Our target is a thioesterase superfamily protein from Cupriavidus: MADNTFMGEGTPARFATRLKLRNQDTDQFRHVNNAAIATFFEEARMAIFMQDTLADCMEDRHVVVAHLAIDFIAEIFYPGEIDVMTTPIRTGNTSFELTQALYAGGNLCARSSATCVLMDSKQGRPTRLPDPLRQQLVPPVPSACCDAS

Our starting binder is a nanobody, numbered sequentially along its chain: QVQLVESGGGLVQPGGSLRLSCVASGFTLNSNRLLLMGWFRQAPGKEREGLSLIVDDFSDKTSYSDSVKGRFTISRDNAKNTVYLQMNSLKPEDTAVYYCVALVVRAGSAYYYWGQGTQVTVSS

In silico complex, binder last:
Amino acid sequence: MADNTFMGEGTPARFATRLKLRNQDTDQFRHVNNAAIATFFEEARMAIFMQDTLADCMEDRHVVVAHLAIDFIAEIFYPGEIDVMTTPIRTGNTSFELTQALYAGGNLCARSSATCVLMDSKQGRPTRLPDPLRQQLVPPVPSACCDAS
Amino acid sequence: QVQLVESGGGLVQPGGSLRLSCVASGFTLNSNRLLLMGWFRQAPGKEREGLSLIVDDFSDKTSYSDSVKGRFTISRDNAKNTVYLQMNSLKPEDTAVYYCVALVVRAGSAYYYWGQGTQVTVSS
């Protein structure tokens, strides 16, 4: 079975971010430069944290990236759109890990691994992940359809 | 059609071992469209708990929940399109239905797929 011809049903992932490429994202040869790719991954992470439903629990808190790794797999060319999939893979007491994958034209072009720490902004120290944020970092479980036995 | 089929569950004594298998169809494990695979479980009266994840080959990451770390090992065989969960030093609290999960990219989106589950019972 070809991996590009997929027709099954599924539960939509929580964090998919579509971004439109800009000419300013490119270098002298019209391919997207590495710094721009890093900002696309950052933009996708910020979409999680800046949700209105998290505003209260994120008051006086901010996220620090303690470790970031990026693999640049294939060149991306302007114009076009990209899709960034952000997947939480581990949650600790004050930290969590994300993996991200960037696609252009259906092709995987870059991946990222990030270790994030939640900081108390006033005290400058790691603080416990609030429950509303923690709930955003777990994969969605199938709905009551599994209960229709 | 994407399908995940778990097998290898059953009744086992405390301290024993089991190996669960999850055979995937409708996509290949070595596809760059596969974002993660892993195992969850659900004990009676409890919420579904994540146990272990394999992220793609690029990150070469596996993760384990604290409740199973050191006892359970996730692995895969791309030629057989199968993911495994080796469970050692089993305890009565490991009794649950075990589910395989995959996150697969399609047309700019990604979707979670779950198996129907396999029962594991740890009891004298």
């Amino acid at each position: 079975m070809a991996d590009n011809t997929f027709m099954g049903e599924g539960t939509p992932a929580r964090f998919a971010t579509r971004l439109k490429l800009r000419n300013q994202d490119t270098d002298q040869f019209r391919h997207v430069n590495n710094a721009a790719i890093a900002t696309f991954f950052e933009e996708a992470r910020m979409a999680i944290f800046m949700q209105d439903t998290l505003a209260d629990c994120m008051e006086d808190r901010h996220v620090v990236v303690a470790h970031l790794a990026i693999d640049f797999i294939a060149e991306i060319f302007y114009p076009g759109e990209i899709d960034v999939m952000t997947t939480p893979i581990r949650t600790g007491n004050t930290s969590f890990e994300l993996t991200q994958a960037l696609y252009a034209g259906g092709n995987l072009c870059a991946r990222s691994s990030a270790t994030c720490v939640l900081m108390d902004s006033k005290q400058g120290r790691p603080t416990r992940l609030p429950d509303p944020l923690r709930q955003q970092l777990v994969p969605p479980v199938p709905s009551a359809c599994c209960d229709a036995s | 059609q994407v399908q995940l089929v778990e097998s290898g569950g059953g009744l086992v004594q405390p301290g024993g071992s089991l190996r669960l298998s999850c055979v995937a169809s409708g996509f290949t494990l070595n596809s760059n469209r596969l974002l993660l695979m892993g195992w969850f479980r659900q004990a009676p009266g409890k919420e579904r708990e994540g146990l272990s994840l394999i992220v793609d080959d690029f990150s070469d990451k596996t993760s384990y929940s604290d409740s199973v770390k050191g006892r359970f090992t996730i692995s895969r065989d791309n030629a057989k399109n199968t993911v495994y969960l080796q469970m050692n030093s089993l305890k009565p609290e490991d009794t649950a239905v075990y589910y395989c999960v995959a996150l697969v990219v399609r047309a700019g989106s990604a979707y979670y797929y779950w198996g129907q589950g396999t029962q594991v019972t740890v009891s004298s």

Every structure and effect on binding here is a model's best guess, and none has been measured.

We begin with p.Tyr112Thr, in the binder's CDR3 loop. The tyrosine rests against the target's Ala13, Pro139 and Pro140, and forms a backbone-to-backbone hydrogen bond with its Thr11. Relative to the parent sequence, meaning our best design so far, predicted binding deteriorates sharply. No reliable pose emerges, so we have no new contacts to inspect, but threonine is probably too small to replace the ring. We keep the tyrosine.

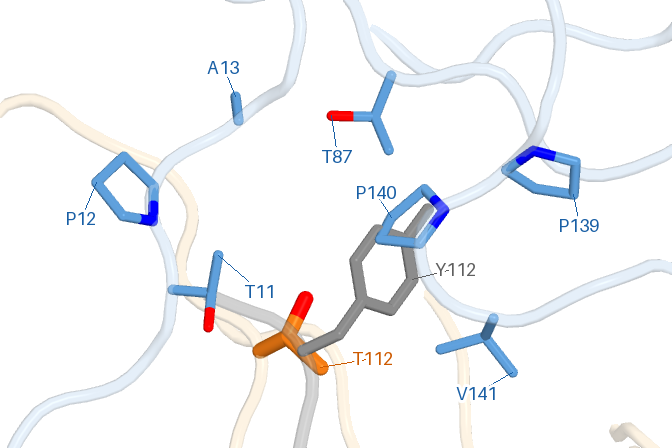
Here is p.Tyr112Thr, with the old side chain in gray, the new one in orange, and target residues including Thr11, Ala13, Pro139 and Pro140 in blue. In every panel, a dashed line is a polar contact in that particular model; some don't hold up in repeat predictions, and the text doesn't count them.

The next trial pairs p.Val105Met with p.Tyr112Met, both in CDR3. The valine touches the target's Tyr103, and the tyrosine makes the contacts just described. We try the pair, and binding drops steeply, according to the model. Again the binder cannot be placed with confidence. A flexible methionine may be a poor substitute for a flat ring, though we cannot separate the two changes. Neither is kept.

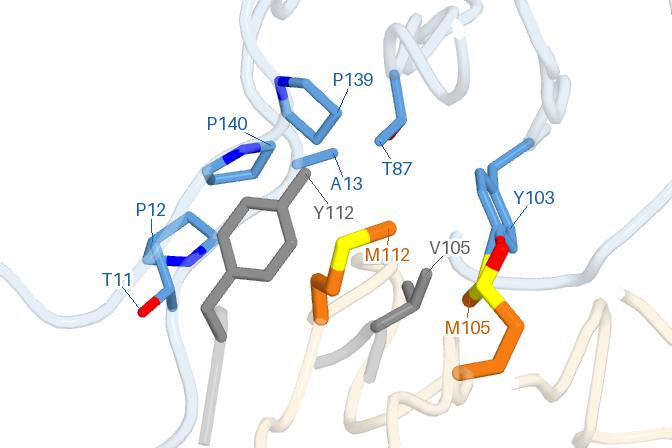
Here are p.Val105Met and p.Tyr112Met, with the target's Ala13, Tyr103, Pro139 and Pro140.

Now consider p.Tyr112Phe, which removes only the hydroxyl from the ring lying against the target's Ala13, Pro139 and Pro140. Owing to this change, the complex is predicted to weaken. Phenylalanine keeps that packing and the backbone bond, while the binder's Val55 loses touch with the target's Thr99. The hydroxyl seems to matter, but the local contacts don't tell us why. The parent sequence stands.

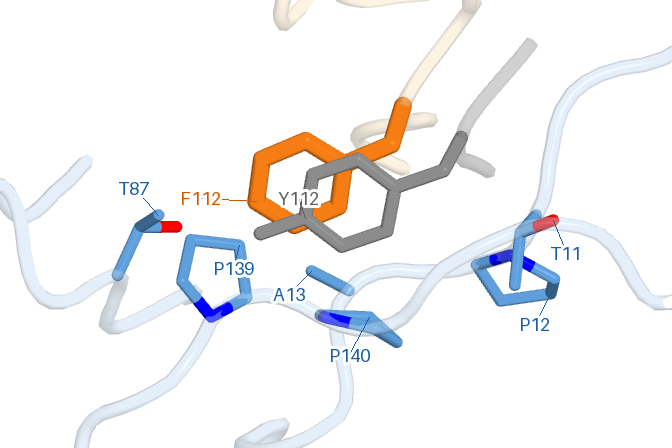
This is p.Tyr112Phe among the target's Thr11, Ala13, Pro139 and Pro140.

With p.Val105Tyr, we replace the small CDR3 side chain that touches the target's Tyr103. Relative to the parent sequence, predicted binding improves. The new tyrosine still meets Tyr103, and it also lies against the target's Met85 and Asp83 and hydrogen-bonds to that aspartate. It likely suits this mixed patch by offering a ring to the nonpolar side chains and a hydroxyl to the carboxylate. We carry it forward.

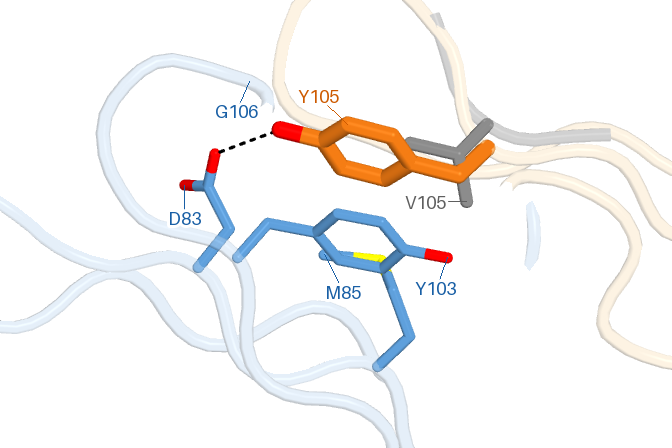
We see p.Val105Tyr beside the target's Asp83, Met85, Tyr103 and Gly106.

Next come p.Leu35Ile and p.Tyr112Met. The leucine, in CDR1, sits on the target's Met85 and Tyr103, and the tyrosine on its Ala13, Pro139 and Pro140. We try both, and modelled binding drops. Isoleucine keeps the leucine's partners and adds the target's Ala101. Methionine holds the backbone bond to the target's Thr11 but loses the ring's packing, and the binder's Phe58 leaves the target's Arg111. The missing ring is a plausible cause, though this trial doesn't isolate it. We discard both changes.

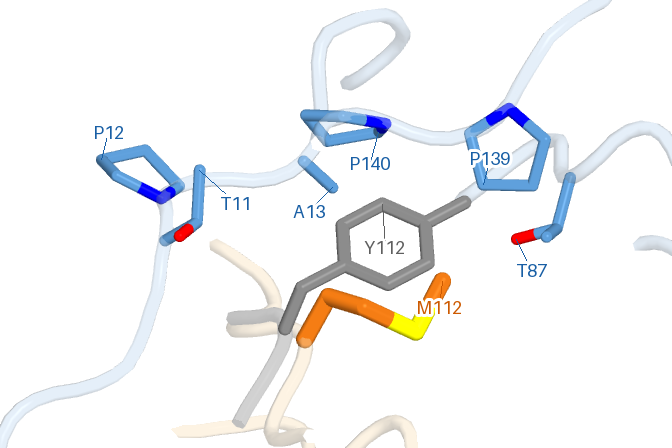
This view shows p.Tyr112Met with the target's Thr11, Ala13, Pro139 and Pro140.

Now we combine p.Ala107Pro and p.Tyr113His in CDR3. The alanine has no consistent contact with the target, while the tyrosine lies along the target's loop at Glu9 and Gly10. Owing to the pair, the computed complex strengthens. The new side chains do little directly: proline grazes the target's Arg18 and Asp83, and histidine only brushes its Glu9.

The binder does settle differently, however. Its Phe40 trades the target's Pro139 for Met7 and Pro140, and its Leu53 also reaches Pro140. Its Arg48 leaves the target's Val141, and its Arg33 loses a hydrogen bond to the target's Gly106 backbone. Proline may stiffen the loop in a useful shape, but neither change can take the credit alone. Both enter the parent sequence.

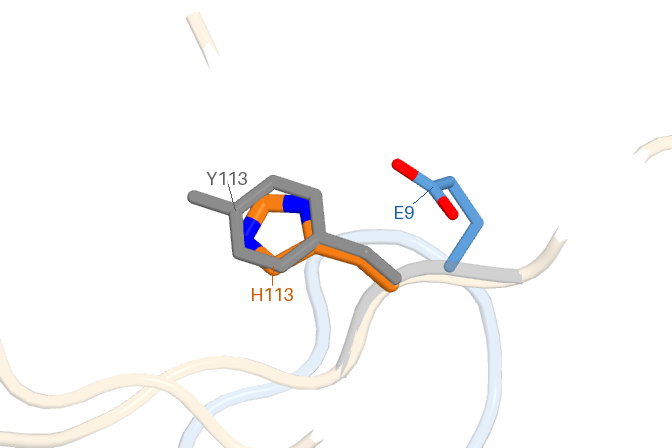
Here is p.Tyr113His near the target's Glu9, with the old binder laid onto the new pose.

The change p.Tyr105Trp enlarges the ring that hydrogen-bonds to the target's Asp83 and also covers its Met85, Tyr103 and Gly106. Compared with the parent sequence, predicted binding deteriorates. Tryptophan keeps the other partners but loses Asp83 entirely, and the binder's Phe58 parts from the target's Ile73. Extra ring surface apparently cannot replace a well-placed hydroxyl, so tyrosine stays.

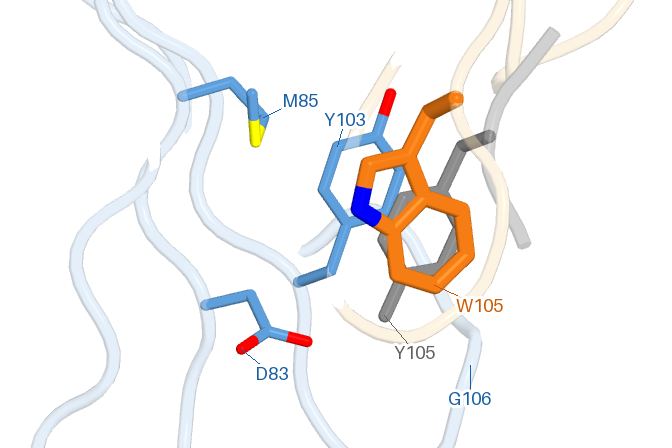
This is p.Tyr105Trp against the target's Asp83, Met85, Tyr103 and Gly106.

We turn to p.Leu103Trp, at a CDR3 leucine that touches the target's Ala13. We try it, and binding falls in the model. Tryptophan keeps Ala13 and adds the target's Thr87, and the binder's Ser109 and Tyr111 gain contacts with the target loop around Thr11. Meanwhile, the binder's Lys61 loses a hydrogen bond to the target's Ser113. Fitting in the bulky ring may cost more than the new contacts return. We keep leucine.

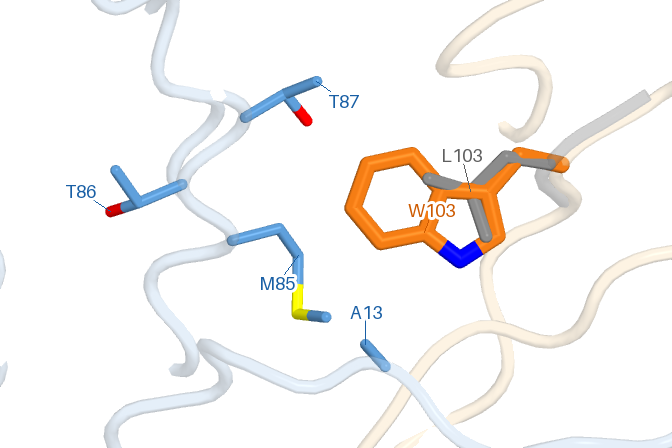
We see p.Leu103Trp with the target's Ala13, Met85, Thr86 and Thr87.

In CDR1, we pair p.Asn32Met with p.Arg33Phe. The asparagine touches the target's Leu108 and hydrogen-bonds through its backbone to the target's Tyr103, which the arginine only skims. With these changes, the predicted complex stays about as strong as before. Methionine preserves the asparagine's contacts, and phenylalanine settles against Tyr103. The pose moves too, taking the binder's Phe40 and Leu53 off the target's Pro140 and onto its Pro139 and Ile89, respectively. Gains and losses may cancel, and we adopt neither change.

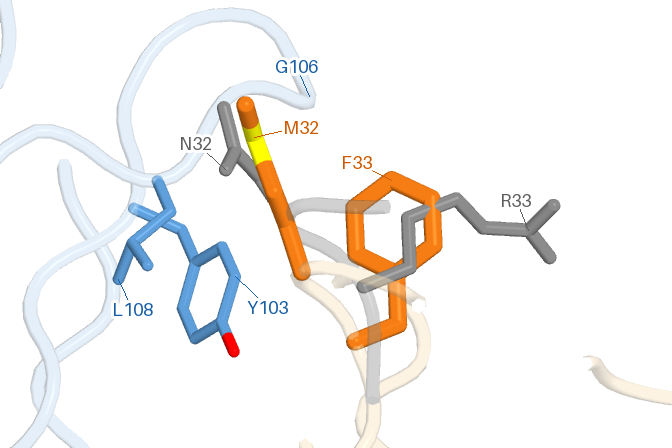
Here are p.Asn32Met and p.Arg33Phe, beside the target's Tyr103, Gly106 and Leu108.

What about p.Asn32Met alone, at that same contact with the target's Tyr103 and Leu108? We try it, and modelled binding holds roughly steady. Both contacts survive a similar shift in pose. The position probably tolerates the swap because its hydrogen bond comes from the backbone. The parent sequence remains as it was.

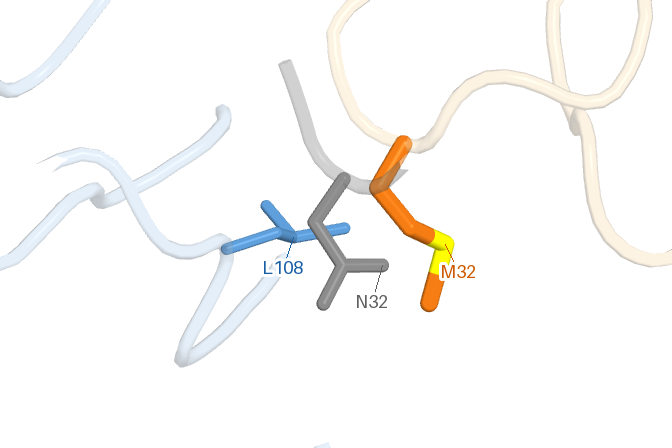
This view shows p.Asn32Met next to the target's Leu108.

Over in CDR2, p.Phe58Thr replaces a ring that leans on the target's Ile73 and Arg111. Owing to this change, the complex is expected to strengthen. Threonine gives up that packing and hydrogen-bonds to the target's Asp71, while the binder's Asp56 loses its packing against Arg111 but still forms a salt bridge with it. A small polar side chain may suit this charged stretch of strands better than a hydrophobic ring. We carry threonine forward.

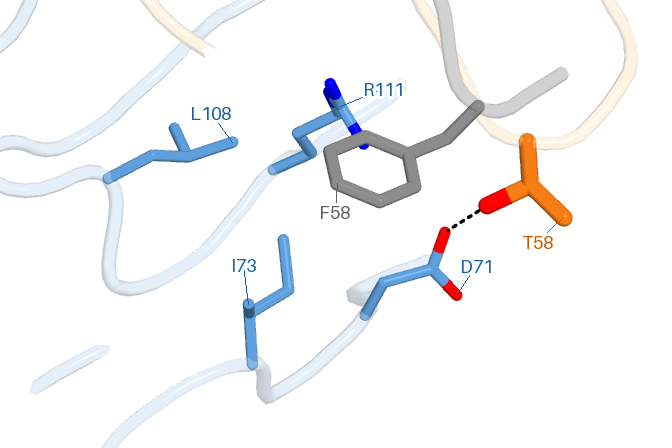
This is p.Phe58Thr among the target's Asp71, Ile73, Leu108 and Arg111.

The next trial joins p.Asp57Glu and p.Tyr105Phe. The CDR2 aspartate scarcely reaches the target's Arg111, and the tyrosine bonds to the target's Asp83 while covering its Met85, Tyr103 and Gly106. Relative to the parent sequence, computed binding deteriorates. The longer glutamate forms a salt bridge with Arg111, but phenylalanine loses the Asp83 hydrogen bond and the Gly106 contact. The pose shifts, drawing the binder's Phe40 and Tyr112 off the target's Met7. This fits a role for the hydroxyl, although either change could be responsible. We keep neither.

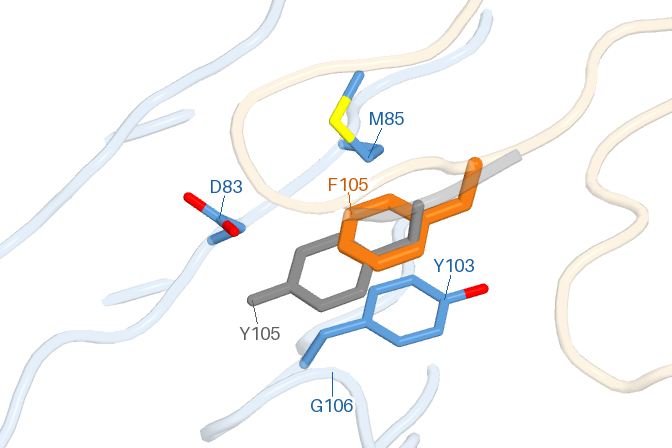
We see p.Tyr105Phe with the target's Asp83, Met85, Tyr103 and Gly106.

Now take p.Tyr105Asn with p.Tyr112Ile. The first tyrosine occupies that same patch around the target's Asp83. The second, in the current pose, rests on the target's Met7 and pairs with the backbone of its Gly10 and Thr11. We try the two together, and predicted binding plunges. There is no trustworthy pose to examine, but removing both rings plausibly deprives CDR3 of its main supports. Both tyrosines stay.

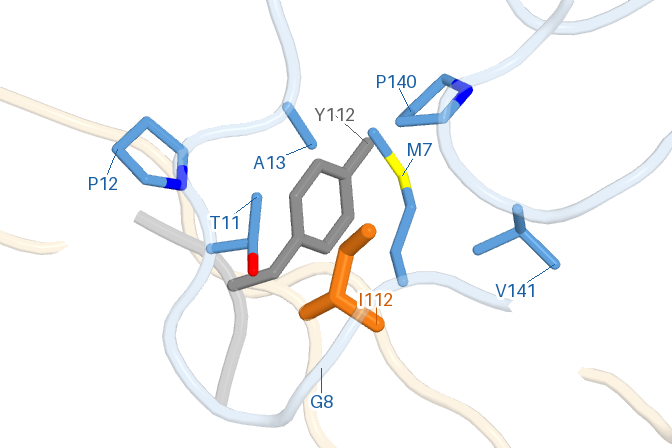
Here is p.Tyr112Ile near the target's Met7, Thr11, Ala13, Pro140 and Val141.

Also in CDR3, we test p.Tyr111Thr with p.His113Tyr, the latter restoring the starting residue. The binder's Tyr111 lies on the target's Pro12, and the histidine just grazes the target's Glu9. Owing to these changes, the modelled complex weakens. Threonine meets the target's Gly10 and Thr11 instead of Pro12, and the restored tyrosine touches Gly10. The binder shifts, again pulling its Phe40 and Tyr112 from the target's Met7. Either the lost ring-on-proline packing or the shift could explain the result, and we drop both changes.

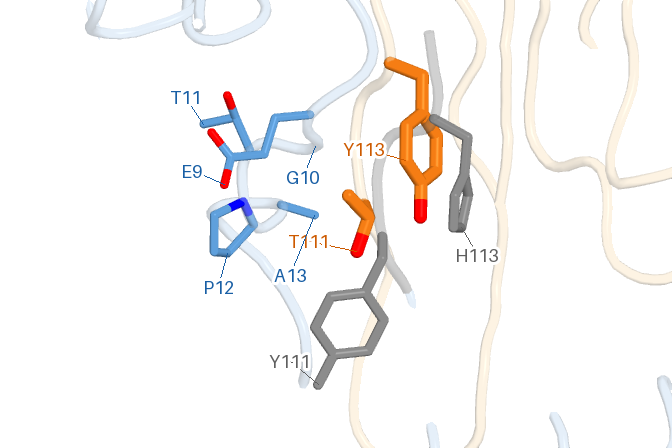
Here are p.Tyr111Thr and p.His113Tyr, along the target's Glu9 to Ala13.

With p.Leu53Ile, we move the branch point of a CDR2 side chain that touches the target's Val141. Relative to the parent sequence, predicted binding is essentially unchanged. Isoleucine keeps Val141 and adds the target's Pro140, suggesting that either hydrophobic shape fits this nonpolar loop. We stay with leucine.

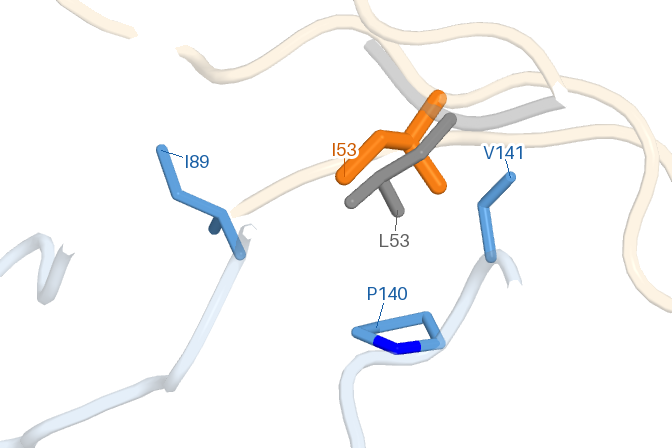
This is p.Leu53Ile beside the target's Ile89, Pro140 and Val141.

We revisit p.Tyr105Trp, now with Thr58 in the binder. The tyrosine still bonds to the target's Asp83 and covers its Met85, Tyr103 and Gly106. We try the swap, and binding drops, by the model's estimate. Tryptophan again keeps everything but Asp83, and this time the binder also slides off the target's Met7. Losing the aspartate is common to both tryptophan trials here, making it the likely cause. Tyrosine is retained.

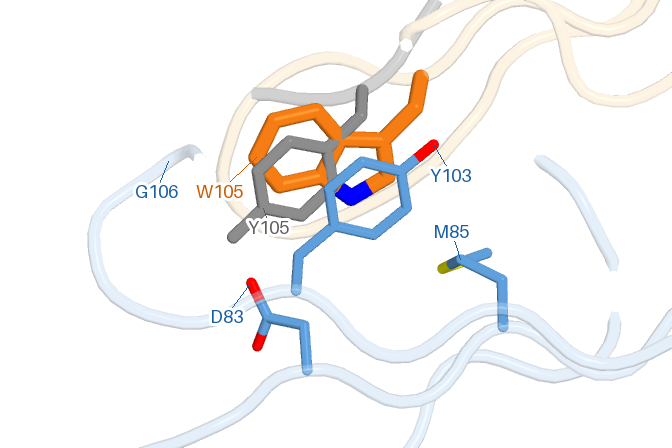
This view shows p.Tyr105Trp with the target's Asp83, Met85, Tyr103 and Gly106.

Our best design therefore carries p.Phe58Thr, p.Val105Tyr, p.Ala107Pro and p.Tyr113His. Its interface is modelled with confidence, and it is predicted to bind far better than the start: QVQLVESGGGLVQPGGSLRLSCVASGFTLNSNRLLLMGWFRQAPGKEREGLSLIVDDTSDKTSYSDSVKGRFTISRDNAKNTVYLQMNSLKPEDTAVYYCVALVYRPGSAYYHWGQGTQVTVSS

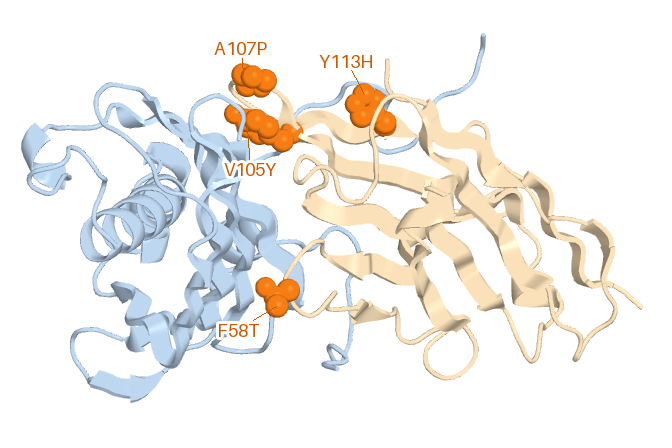
Here is the whole final complex, with the target in pale blue, the binder in pale orange, and the side chains that differ from the start as orange spheres.

So what does this target want from a binder? Above all, the predictions favor two CDR3 tyrosines. The binder's Tyr105 covers the target's Met85 and Tyr103 while hydrogen-bonding to its Asp83. The binder's Tyr112 rests on the target's Met7, within a stretch that pairs with the target loop from Glu9 to Ala13. The predictions also favor a small hydrogen-bonding threonine at binder position 58, facing the target's Asp71, and the binder's Pro107 and His113 taken together.

Around these, the modelled interface uses hydrophobic side chains at binder positions 35, 40 and 53. It also has salt bridges from the binder's Asp56 and Lys61 to the target's Arg111 and Glu97, though no trial changes those residues. Binder positions 32, 33 and 53 tolerate the swaps we tried. The predictions argue against replacing either key tyrosine, even with another aromatic residue, and against putting a bulky tryptophan at binder position 103, despite the contacts it adds.